The target is a protein of the DUF2815 family. The site on it consists mostly of loops and strands, including a stretch near the N-terminus, and mixes charged side chains with hydrophobic patches.

Target sequence: MARSADIKAPLARLAFTDSLFKPQERDNGKKQWGCSLLWPKGTDLSALEKAAVDAAVEEWGDKAAQMIKDKLIHSPFLDGDGPQGKNKETGKEHMGFPGHRFIRVISGEEYRPKLVNRQVLPITDKADCASGMLAYAVVNAFTWENKEKGKGISFGVSMIQVAKDDGVRLGGSGGGGNPEQFFEKIEDAGDAPDTTKSGAGAAGLFE

The binder is an antibody Fv, which starts as: VH: QITLKESGPTLVKPTQTLTLTCTVSGFSLTKYQVHWIRQPPGKALEWLGVIFGSGTTFYNAAFMSRLTITKDNSKNQVVLTMNNMDPVDTATYYCARTAIGHTYLEYWGQGTLVTVSS VL: DIQMTQSPSSLSASVGDRVTITCKASQDLSEHVAWYQQKPGKAPKLLIYDASKLQTGVPDRFSGSGYGTDFTFTISSLQPEDIATYFCQQDVSFNQTFGQGTKLEIK

Structure prediction before any mutation:
């Protein structure tokens, strides 16, 4: 497993933030913290793309770029208009996902992400870090390999700063037991190497 | 072996600018963040700031107006610059590194004492 | 800023004693507290992170506990090499703050 440097992601809209306050069980019985970060399509995500490529090159060497181009590596970058932007059971769009690109960011149970407000003070109340709020995150790309799902890249998260509350709220954030990350269903999870596929076939060059 | 070592002047006059260099070995500055922390004699540690592998910086608000952290990845050097030094800035200055994805300070330099007096 | 109030400020104990140091935070930190050992003239050394997790290579006589605002650091059986100042750190935000330290002496 290779990891990129830590980077500050562009200002993102948060989704599925309940998993920042209660770690969610994965299909291997291990728990993880996390959420989704959303950006309108057209947003410059080049820093995140570079981090993903850096991790892939460290893991798979000079051929990594061609492997990504050939879609041999599961992309961490997801299309909010695609299958990952919809509830797997109902088929309905997740509020806020149409017209956006997004990533899932995760951390293992041992390393809870730090949550801070605009004054860089701790957030402990769900109401102060809700789905729909705008935030900066410190993330890193990492590689994974799974016998059944192949090779992939996912993002780890160490810190989230809630920067702005413009009143937007997204569904699926308000309850314990919500699909905290719509990948928790069968097989197609694209998070950490031990849990998910990043939306099947979503590689790109990362598009 | 991971190492960090602080170097620079040990005596600075009030109002002068302090420049300290942290020279690192055993890891790449393009991947790992490096922090600066100081400890006034007999007092608690004070966090000053951090520079990320990407070059992004964050500073303690109390020092932000007179503090700059830069680096040269090819020379394995992280540089602290602090303007307008005052006797209250007398301290041992440390550089330190975290693991990727973490914020606790895993590796520390041995520190360098800087005395600010006329 | 988050204030870290550490107690006691100093303490003297015999080899083999159980030593307990406490740290109180002015705000809820969840588990985001680290503990460091600093021997005279040396740089700090990380012992405990996330309140209770032992850093690699640290002897298991060192332990930590706590959640929220109240944190405890324990040496189960004091050894001569444990002479040092010990301090806590909040690790919630980039503006990290530290306790004043507890100077531990062997009598």
């Amino acid at each position: 497993m290779a990891r990129s440097a830590d980077i500050k992601a562009p200002l993102a809209r948060l989704a599925f933030t309940d998993s920042l306050f209660k770690p969610q069980e994965r299909d291997n019985g291990k728990k993880q913290w996390g959420c989704s970060l959303l950006w309108p399509k057209g947003t410059d995500l080049s820093a995140l793309e570079k981090a993903a490529v850096d991790a892939a090159v460290e893991e798979w060497g000079d051929k990594a770029a061609q492997m990504i181009k050939d879609k041999l590596i599961h992309s961490p970058f997801l299309d909010g208009d695609g299958p990952q932007g919809k509830n797997k059971e109902t088929g309905k769009e997740h509020m806020g996902f149409p017209g956006h690109r997004f990533i899932r960011v995760i951390s293992g149970e041992e390393y809870r992400p730090k949550l801070v407000n605009r004054q860089v003070l701790p957030i402990t109340d769900k109401a102060d870090c809700a789905s729909g709020m705008l935030a900066y995150a410190v993330v890193n790309a990492f590689t994974w390999e799974n016998k059944e799902k192949g090779k992939g890249i996912s993002f780890g998260v160490s810190m989230i700063q809630v920067a702005k509350d413009d009143g937007v709220r997204l569904g699926g954030s308000g309850g314990g037991g919500n699909p905290e990350q719509f990948f928790e269903k069968i097989e197609d999870a694209g998070d950490a190497p031990d849990t998910t596929k990043s939306g099947a076939g979503a590689a790109g060059l990362f598009e | 072996q991971i190492t960090l070592k602080e170097s620079g002047p040990t005596l600075v006059k009030p109002t002068q600018t302090l420049t300290l260099t942290c020279t690192v070995s055993g890891f790449s500055l393009t991947k790992y963040q490096v922090h600066w922390i100081r400890q006034p004699p007999g007092k608690a540690l004070e966090w000053l700031g951090v520079i990320f592998g990407s070059g992004t910086t964050f500073y303690n608000a109390a020092f932000m107006s007179r503090l700059t952290i830069t680096k040269d990845n090819s020379k394995n050097q992280v540089v602290l610059t602090m303007n307008n030094m005052d006797p209250v800035d007398t301290a041992t200055y440390y550089c330190a590194r975290t693991a990727i994805g973490h914020t606790y300070l895993e590796y520390w330099g041995q520190g360098t004492l800087v005395t600010v007096s006329s | 800023d988050i204030q870290m109030t550490q107690s006691p400020s100093s303490l003297s104990a015999s080899v083999g004693d159980r030593v307990t140091i406490t740290c109180k935070a002015s705000q809820d930190l969840s588990e985001h507290v680290a503990w460091y050992q600093q021997k005279p003239g040396k740089a700090p050394k990380l012992l405990i992170y996330d309140a209770s997790k032992l850093q690699t290579g640290v002897p298991d006589r060192f332990s930590g506990s706590g959640y929220g605002t109240d944190f405890t650091f324990t040496i189960s059986s004091l050894q001569p090499e444990d002479i040092a100042t010990y301090f806590c750190q909040q690790d919630v935000s980039f503006n990290q703050t530290f306790g004043q330290g507890t100077k531990l002496e062997i009598k």

Numbering runs sequentially along each chain, with no antibody scheme. Binder residues are marked heavy or light. All effects on binding are estimated from computed structures, and none has been tested experimentally.

At the start, the heavy chain meets target R3, D6 and K8, while the light chain lies along the target's stretch from E110 to T124. Each variant is made from, and compared with, the best design so far, called the working design.

## Variant 1: heavy F58Y + light H32F

Heavy F58, in CDR-H2, rests against target K8, and light H32, in CDR-L1, against target R112 and K114. The variant ranks better and becomes the working design.

Heavy Y58 only grazes target K8, while light F32 keeps both of the histidine's partners. Phenylalanine may suit the hydrocarbon stems of those two basic residues, though the gain cannot be assigned to either substitution alone.

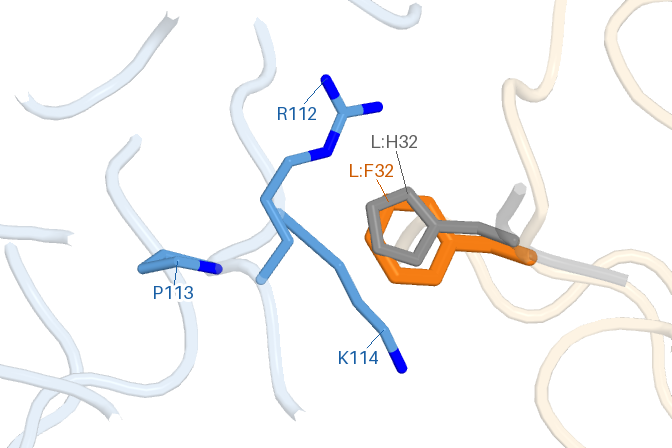
Light H32F, with the old side chain in gray, the new one in orange, and target R112, P113 and K114 in blue. Only one of the repeated predictions is pictured each time, with dashes for its possible hydrogen bonds; the text goes by what most predictions agree on, which may be fewer bonds.

## Variant 2: heavy H102R + light F32H

Heavy H102, in CDR-H3, leans on target Y111, and light F32 lies against target R112 and K114. Predicted affinity falls, so neither substitution is kept.

Heavy R102 still contacts target Y111, but the restored light H32 holds only target K114. This fits a preference for phenylalanine at light 32, although adding arginine near a basic patch could also hurt.

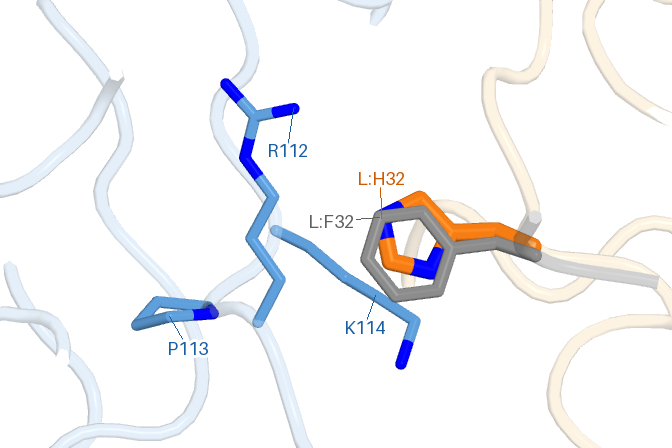
Light F32H beside target R112, P113 and K114.

## Variant 3: light S93M + N95M

In the working design, these CDR-L3 residues make only faint contact: light S93 with target V116, V120 and M159, and light N95 with target V120. The pair ranks worse and is dropped.

Light M93 packs against all three hydrophobic residues, while light M95 finds no lasting partner. The pose shifts, bringing light Y49 onto target Y111 and taking heavy F52 off target V138. Filling one space may disturb the fit elsewhere.

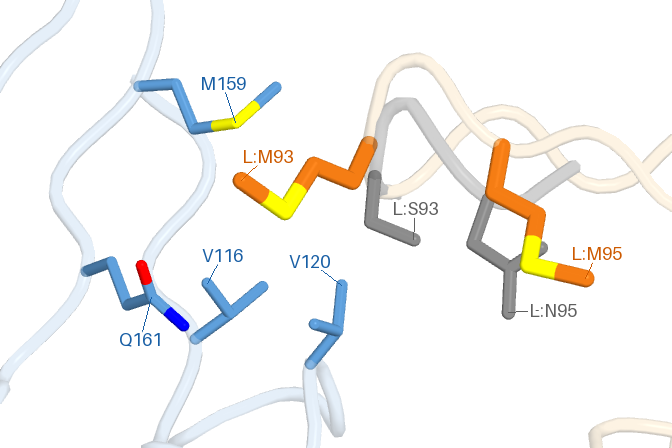
Light S93M + N95M with target V116, V120, M159 and Q161.

## Variant 4: heavy Q33R + heavy S54Y + light D91Y

Heavy Q33 hydrogen-bonds to target D6, and heavy S54 brushes target I7. Light D91 holds target K114 through a salt bridge and a backbone hydrogen bond. Predicted affinity falls sharply, and the working design stands.

The variant cannot be placed reliably on the target, so its contacts are unknown. Removing the salt-bridging acid and crowding the interface with three larger side chains are both plausible causes.

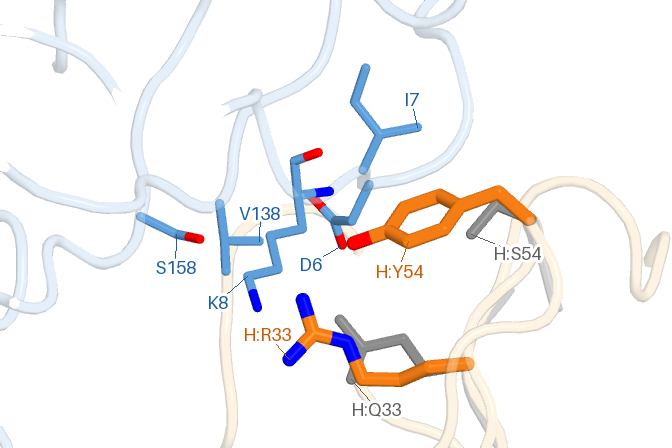
Heavy S54Y + Q33R, laid onto the earlier design's pose, near target D6, I7, K8, V138 and S158.

## Variant 5: light Y49N + D91E

Light Y49 is a framework residue that skims target Y111, and light D91 is the partner of target K114. This variant ranks far worse and is discarded.

Again no dependable pose emerges. Glutamate keeps the charge but adds a carbon, so the salt bridge may need aspartate's shorter reach. The loss of the tyrosine could also be responsible.

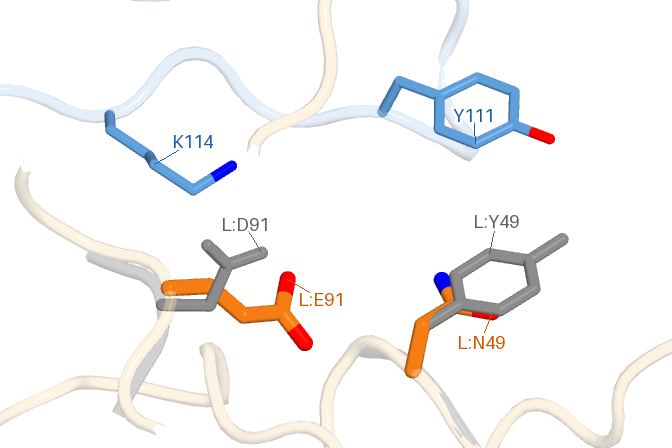
Light D91E + Y49N with target Y111 and K114.

## Variant 6: heavy K31I

Heavy K31, in CDR-H1, forms a salt bridge with target E58 and a hydrogen bond to the backbone of target R3. With this one substitution, predicted affinity falls steeply, so the lysine stays.

Isoleucine makes no persistent contact, and the antibody adopts a different pose. A hydrocarbon side chain can replace neither polar interaction, which suggests that the lysine helps set the binder's orientation.

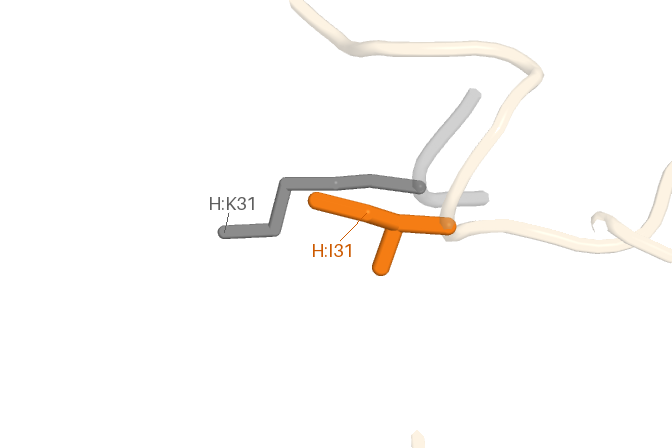
Heavy K31I, with the old binder laid onto the new pose and no target residue close enough to draw.

## Variant 7: light D28L + E31P + Y49F

Light D28 sits against target T124, light E31 forms a salt bridge with target R112, and light Y49 just reaches target Y111. The combination ranks worse and is set aside.

Light L28 only grazes target P122, and light F49 stays as marginal as the tyrosine. Light P31 has no steady partner, and target R112 loses both the salt bridge and its hydrogen bond with light S30. That looser hold is a likely cause, perhaps compounded by proline constraining the loop.

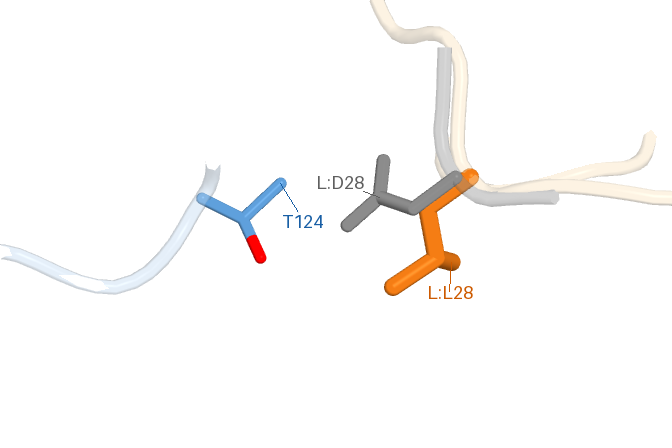
Light D28L next to target T124.

## Variant 8: light S93V

Light S93 lies at the edge of contact with target V116, V120 and M159. Predicted affinity falls with valine, and serine is retained.

Light V93 packs against target V116 and V120, but heavy F52 leaves target V138 and light S30 loses its hydrogen bond to target R112. As with methionine, closer packing here seems to be paid for elsewhere.

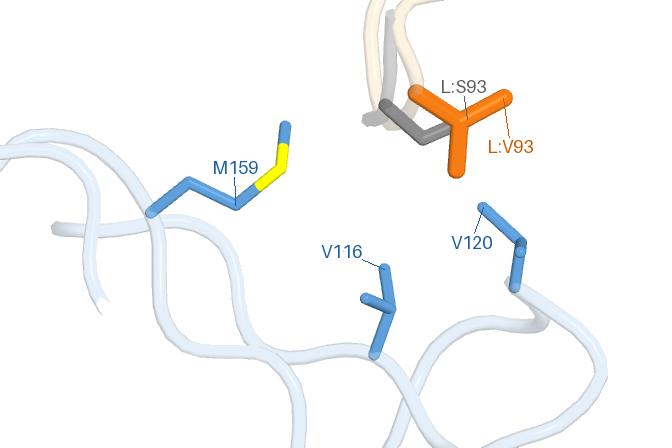
Light S93V among target V116, V120 and M159.

## Variant 9: light S30F

Light S30, in CDR-L1, hydrogen-bonds to target R112. Predicted affinity rises, making this the new working design.

The ring lies against target R112 and T124, and the pose shifts. Light Y67 now hydrogen-bonds to target R112, light E31 packs against the same arginine, and light I2 reaches target L121. The gain probably comes from broader packing, with a neighbor making up for the serine's lost bond.

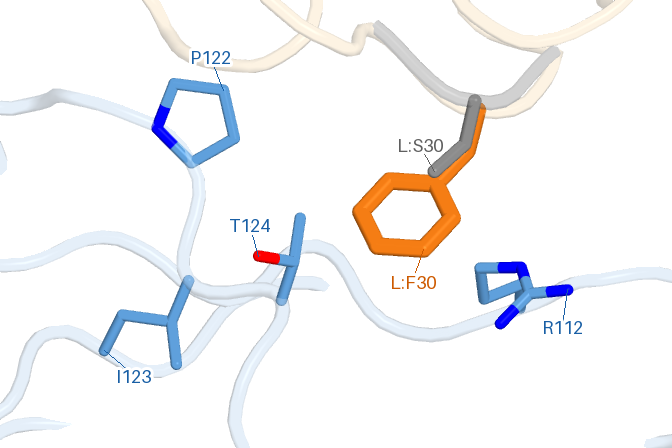
Light S30F, with the old binder laid onto the new pose, beside target R112, P122, I123 and T124.

## Variant 10: heavy T103E + light F30L

Heavy T103 hydrogen-bonds to target K114, while light F30 covers target R112 and T124. The result ranks far worse and is not carried forward.

There is no trustworthy pose to inspect. Glutamate might crowd a lysine already paired with light D91, and leucine lacks the ring's flat face, but the two effects cannot be separated.

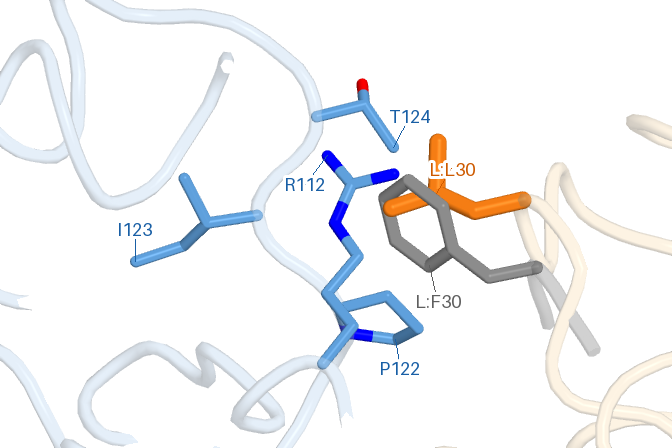
Light F30L with target R112, P122, I123 and T124.

## Variant 11: heavy Y58F + H102P + Y104H

Heavy Y58 grazes target K8, heavy H102 rests on target Y111, and heavy Y104 has no regular target contact. A large fall in predicted affinity leaves the working design unchanged.

Heavy F58 settles against target K8, but neither heavy P102 nor heavy H104 engages the target, and light E31 stops packing against target R112. Proline is a reasonable suspect, since it removes a contact and may reshape CDR-H3.

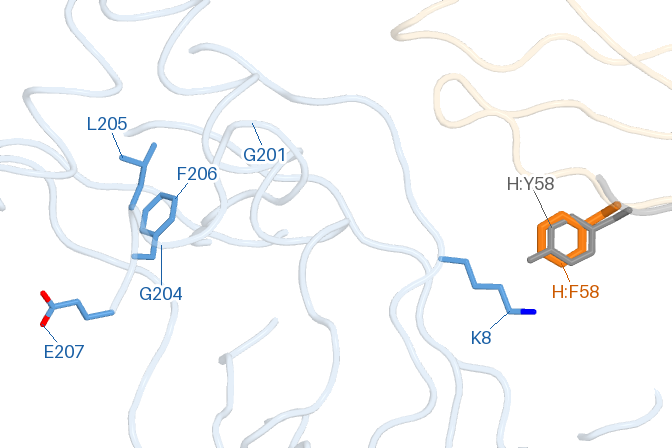
Heavy Y58F with target K8 and C-terminal residues including L205, F206 and E207.

## Variant 12: heavy Q33N + S54D + Y58F

Heavy Q33 hydrogen-bonds to target D6, heavy S54 now has no stable contact, and heavy Y58 lightly touches target K8. This variant ranks better, and all three substitutions enter the working design.

In a shifted pose, heavy N33 keeps the bond to target D6, heavy D54 brushes target I7, and heavy F58 packs against target K8, F183 and E184. That wider packing may explain the gain. Heavy Y58F did not produce it in variant 11, so it probably depends on the accompanying residues.

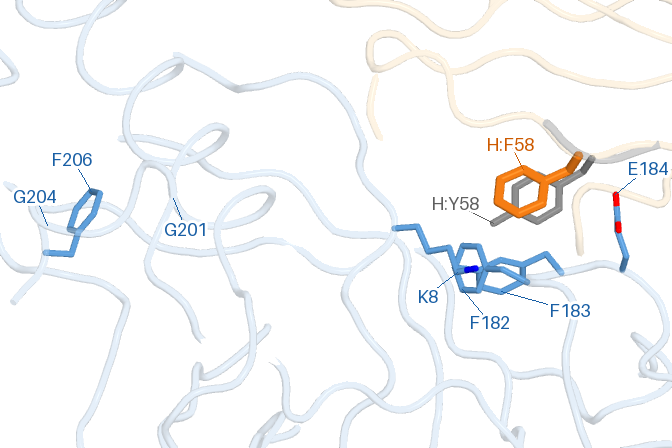
Heavy Y58F with nearby target residues including K8, F182, F183 and E184.

## Variant 13: light F32E

Light F32 lies against target R112 and K114, both positively charged. Predicted affinity falls a long way, and phenylalanine stays.

Despite its complementary charge, glutamate holds neither residue. The pose shifts, heavy T103 loses its hydrogen bond to target K114, and light D28 leaves target T124. This position appears to need a packing surface more than a charge.

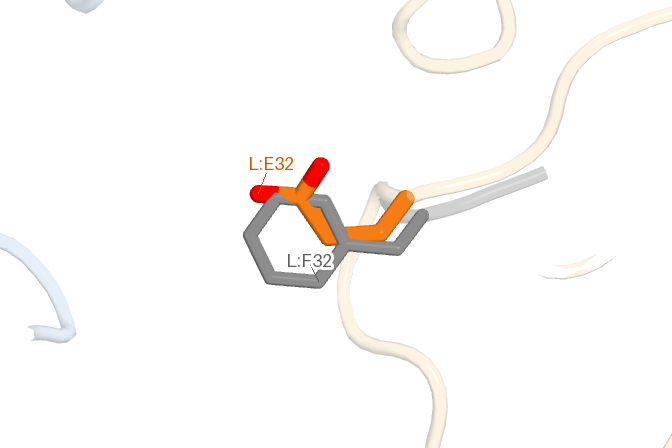
Light F32E, with the old binder laid onto the new pose and no target residue near enough to show.

## Variant 14: light D50S + S93R + N95G

Light D50, in CDR-L2, skims target E110 and Y111. Light S93 now packs against target M159, and light N95 grazes target V120. The trio ranks far worse and is rejected.

Light R93 contacts target V120 and hydrogen-bonds to its backbone, but light S50 and G95 have no steady partners. The pose moves, and light I2 loses target L121. Bulk at light 93 may again disturb the fit, and glycine may loosen the loop.

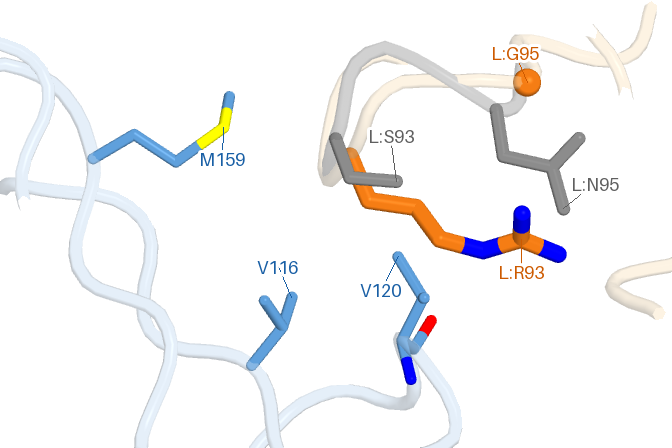
Light S93R + N95G near target V116, V120 and M159.

## Variant 15: heavy I100S + heavy T103D + light S93L

Heavy I100 packs against target R3 and N140, heavy T103 hydrogen-bonds to target K114, and light S93 meets target M159. Predicted affinity falls heavily, so none of these is adopted.

The modeled pose is too uncertain to explain why. Serine removes hydrophobic surface, while an acid at heavy 103 and a larger residue at light 93 both echo earlier unfavorable variants.

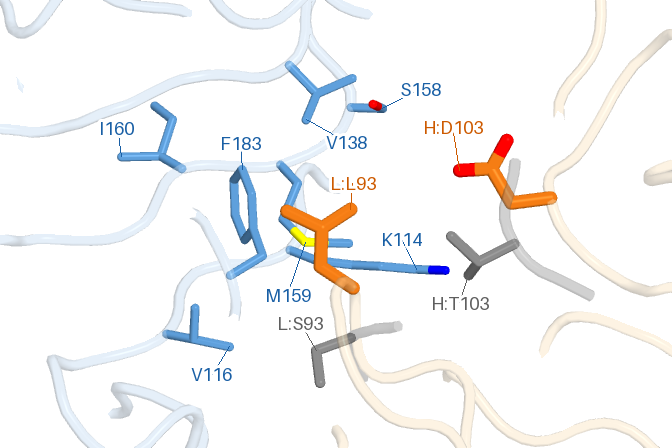
Light S93L + heavy T103D, laid onto the earlier design's pose, with target residues including K114, V116 and M159.

## Variant 16: heavy I100L + heavy G101R + light F32W

Heavy I100 contacts target R3 and N140, heavy G101 bonds through its backbone to target D6, and light F32 rests on target R112 and K114. The variant ranks worse, and the working design remains.

Heavy L100 makes only glancing contacts. Heavy R101 keeps the backbone bond, packs against target R3 and Y111 and hydrogen-bonds to target S107, but puts its positive charge close to that of R3. Light W32 adds target P113, while light E31 loses its salt bridge to target R112. Repulsion and the lost interactions plausibly outweigh the additions.

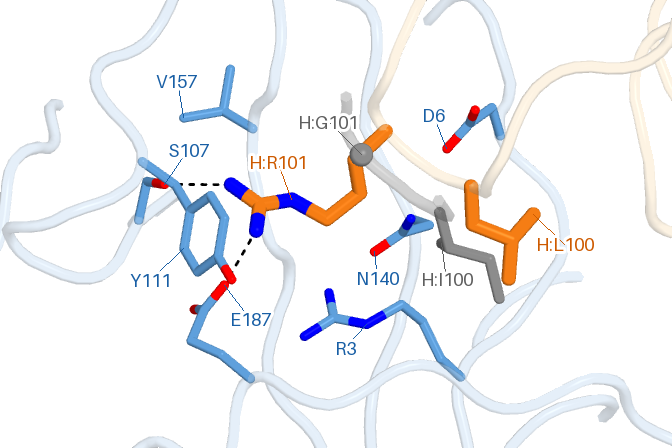
Heavy G101R + I100L with target residues including R3, D6, S107, Y111 and N140.

## Variant 17: light E31Q

Light E31 both packs against target R112 and forms a salt bridge with it. Glutamine ranks far worse, so glutamate is kept.

Light Q31 only brushes target E110 and R112. Because the two side chains are nearly the same size, the missing negative charge is the likeliest explanation.

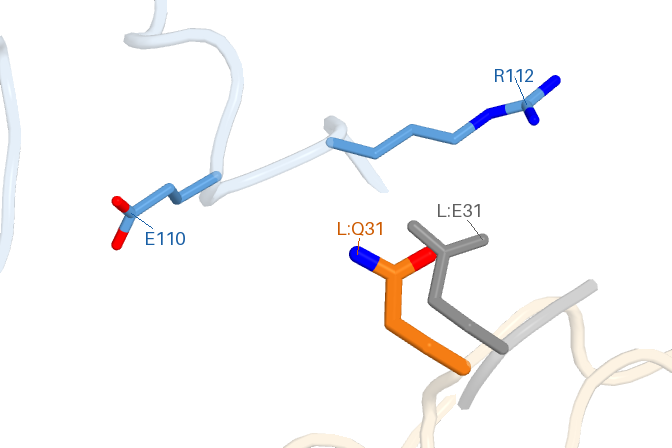
Light E31Q beside target E110 and R112.

## What the target wants

The best design is variant 12, which ranks far better than the start and has a confidently predicted interface. It carries heavy Q33N + S54D and light S30F + H32F, with heavy 58 back at its original phenylalanine.

Final sequence: VH: QITLKESGPTLVKPTQTLTLTCTVSGFSLTKYNVHWIRQPPGKALEWLGVIFGDGTTFYNAAFMSRLTITKDNSKNQVVLTMNNMDPVDTATYYCARTAIGHTYLEYWGQGTLVTVSS VL: DIQMTQSPSSLSASVGDRVTITCKASQDLFEFVAWYQQKPGKAPKLLIYDASKLQTGVPDRFSGSGYGTDFTFTISSLQPEDIATYFCQQDVSFNQTFGQGTKLEIK

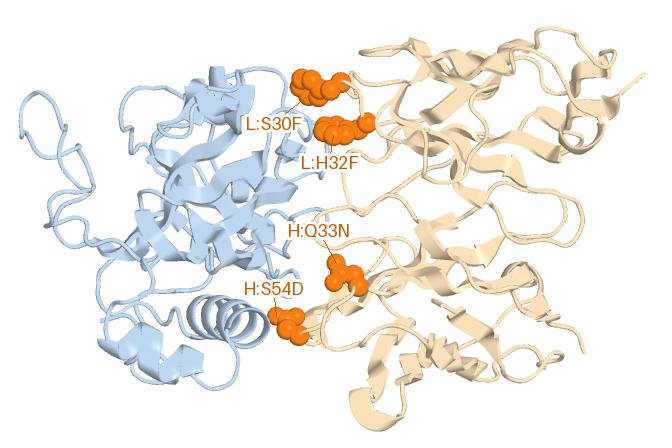
The final complex, with the target in pale blue, the binder in pale orange, and side chains that differ from the start as orange spheres.

The predictions favor surrounding target R112 and K114 with both aromatic rings and well-placed acids. Single substitutions support phenylalanine at light 30 and 32 and glutamate at light 31. Light D91 and heavy T103 hold target K114 and look worth keeping, though they change only in combinations.

On the heavy chain, the predictions favor lysine at 31, linking target E58 and R3. The best model also has an amide at heavy 33 and glycine at heavy 101 bonding to target D6, with packing from heavy F52, F58, I100 and H102. Light V92 and F94 cover the hydrophobic target residues P122, M159 and F183.

The predictions argue against removing salt bridges, putting an acid in place of the ring at light 32, or enlarging light S93. Less directly, they disfavor proline in the contact loops, acids at heavy 103, and arginine in CDR-H3 near the target's own positive charges. Extra contact seems to help only when the rest of the interface can accommodate it.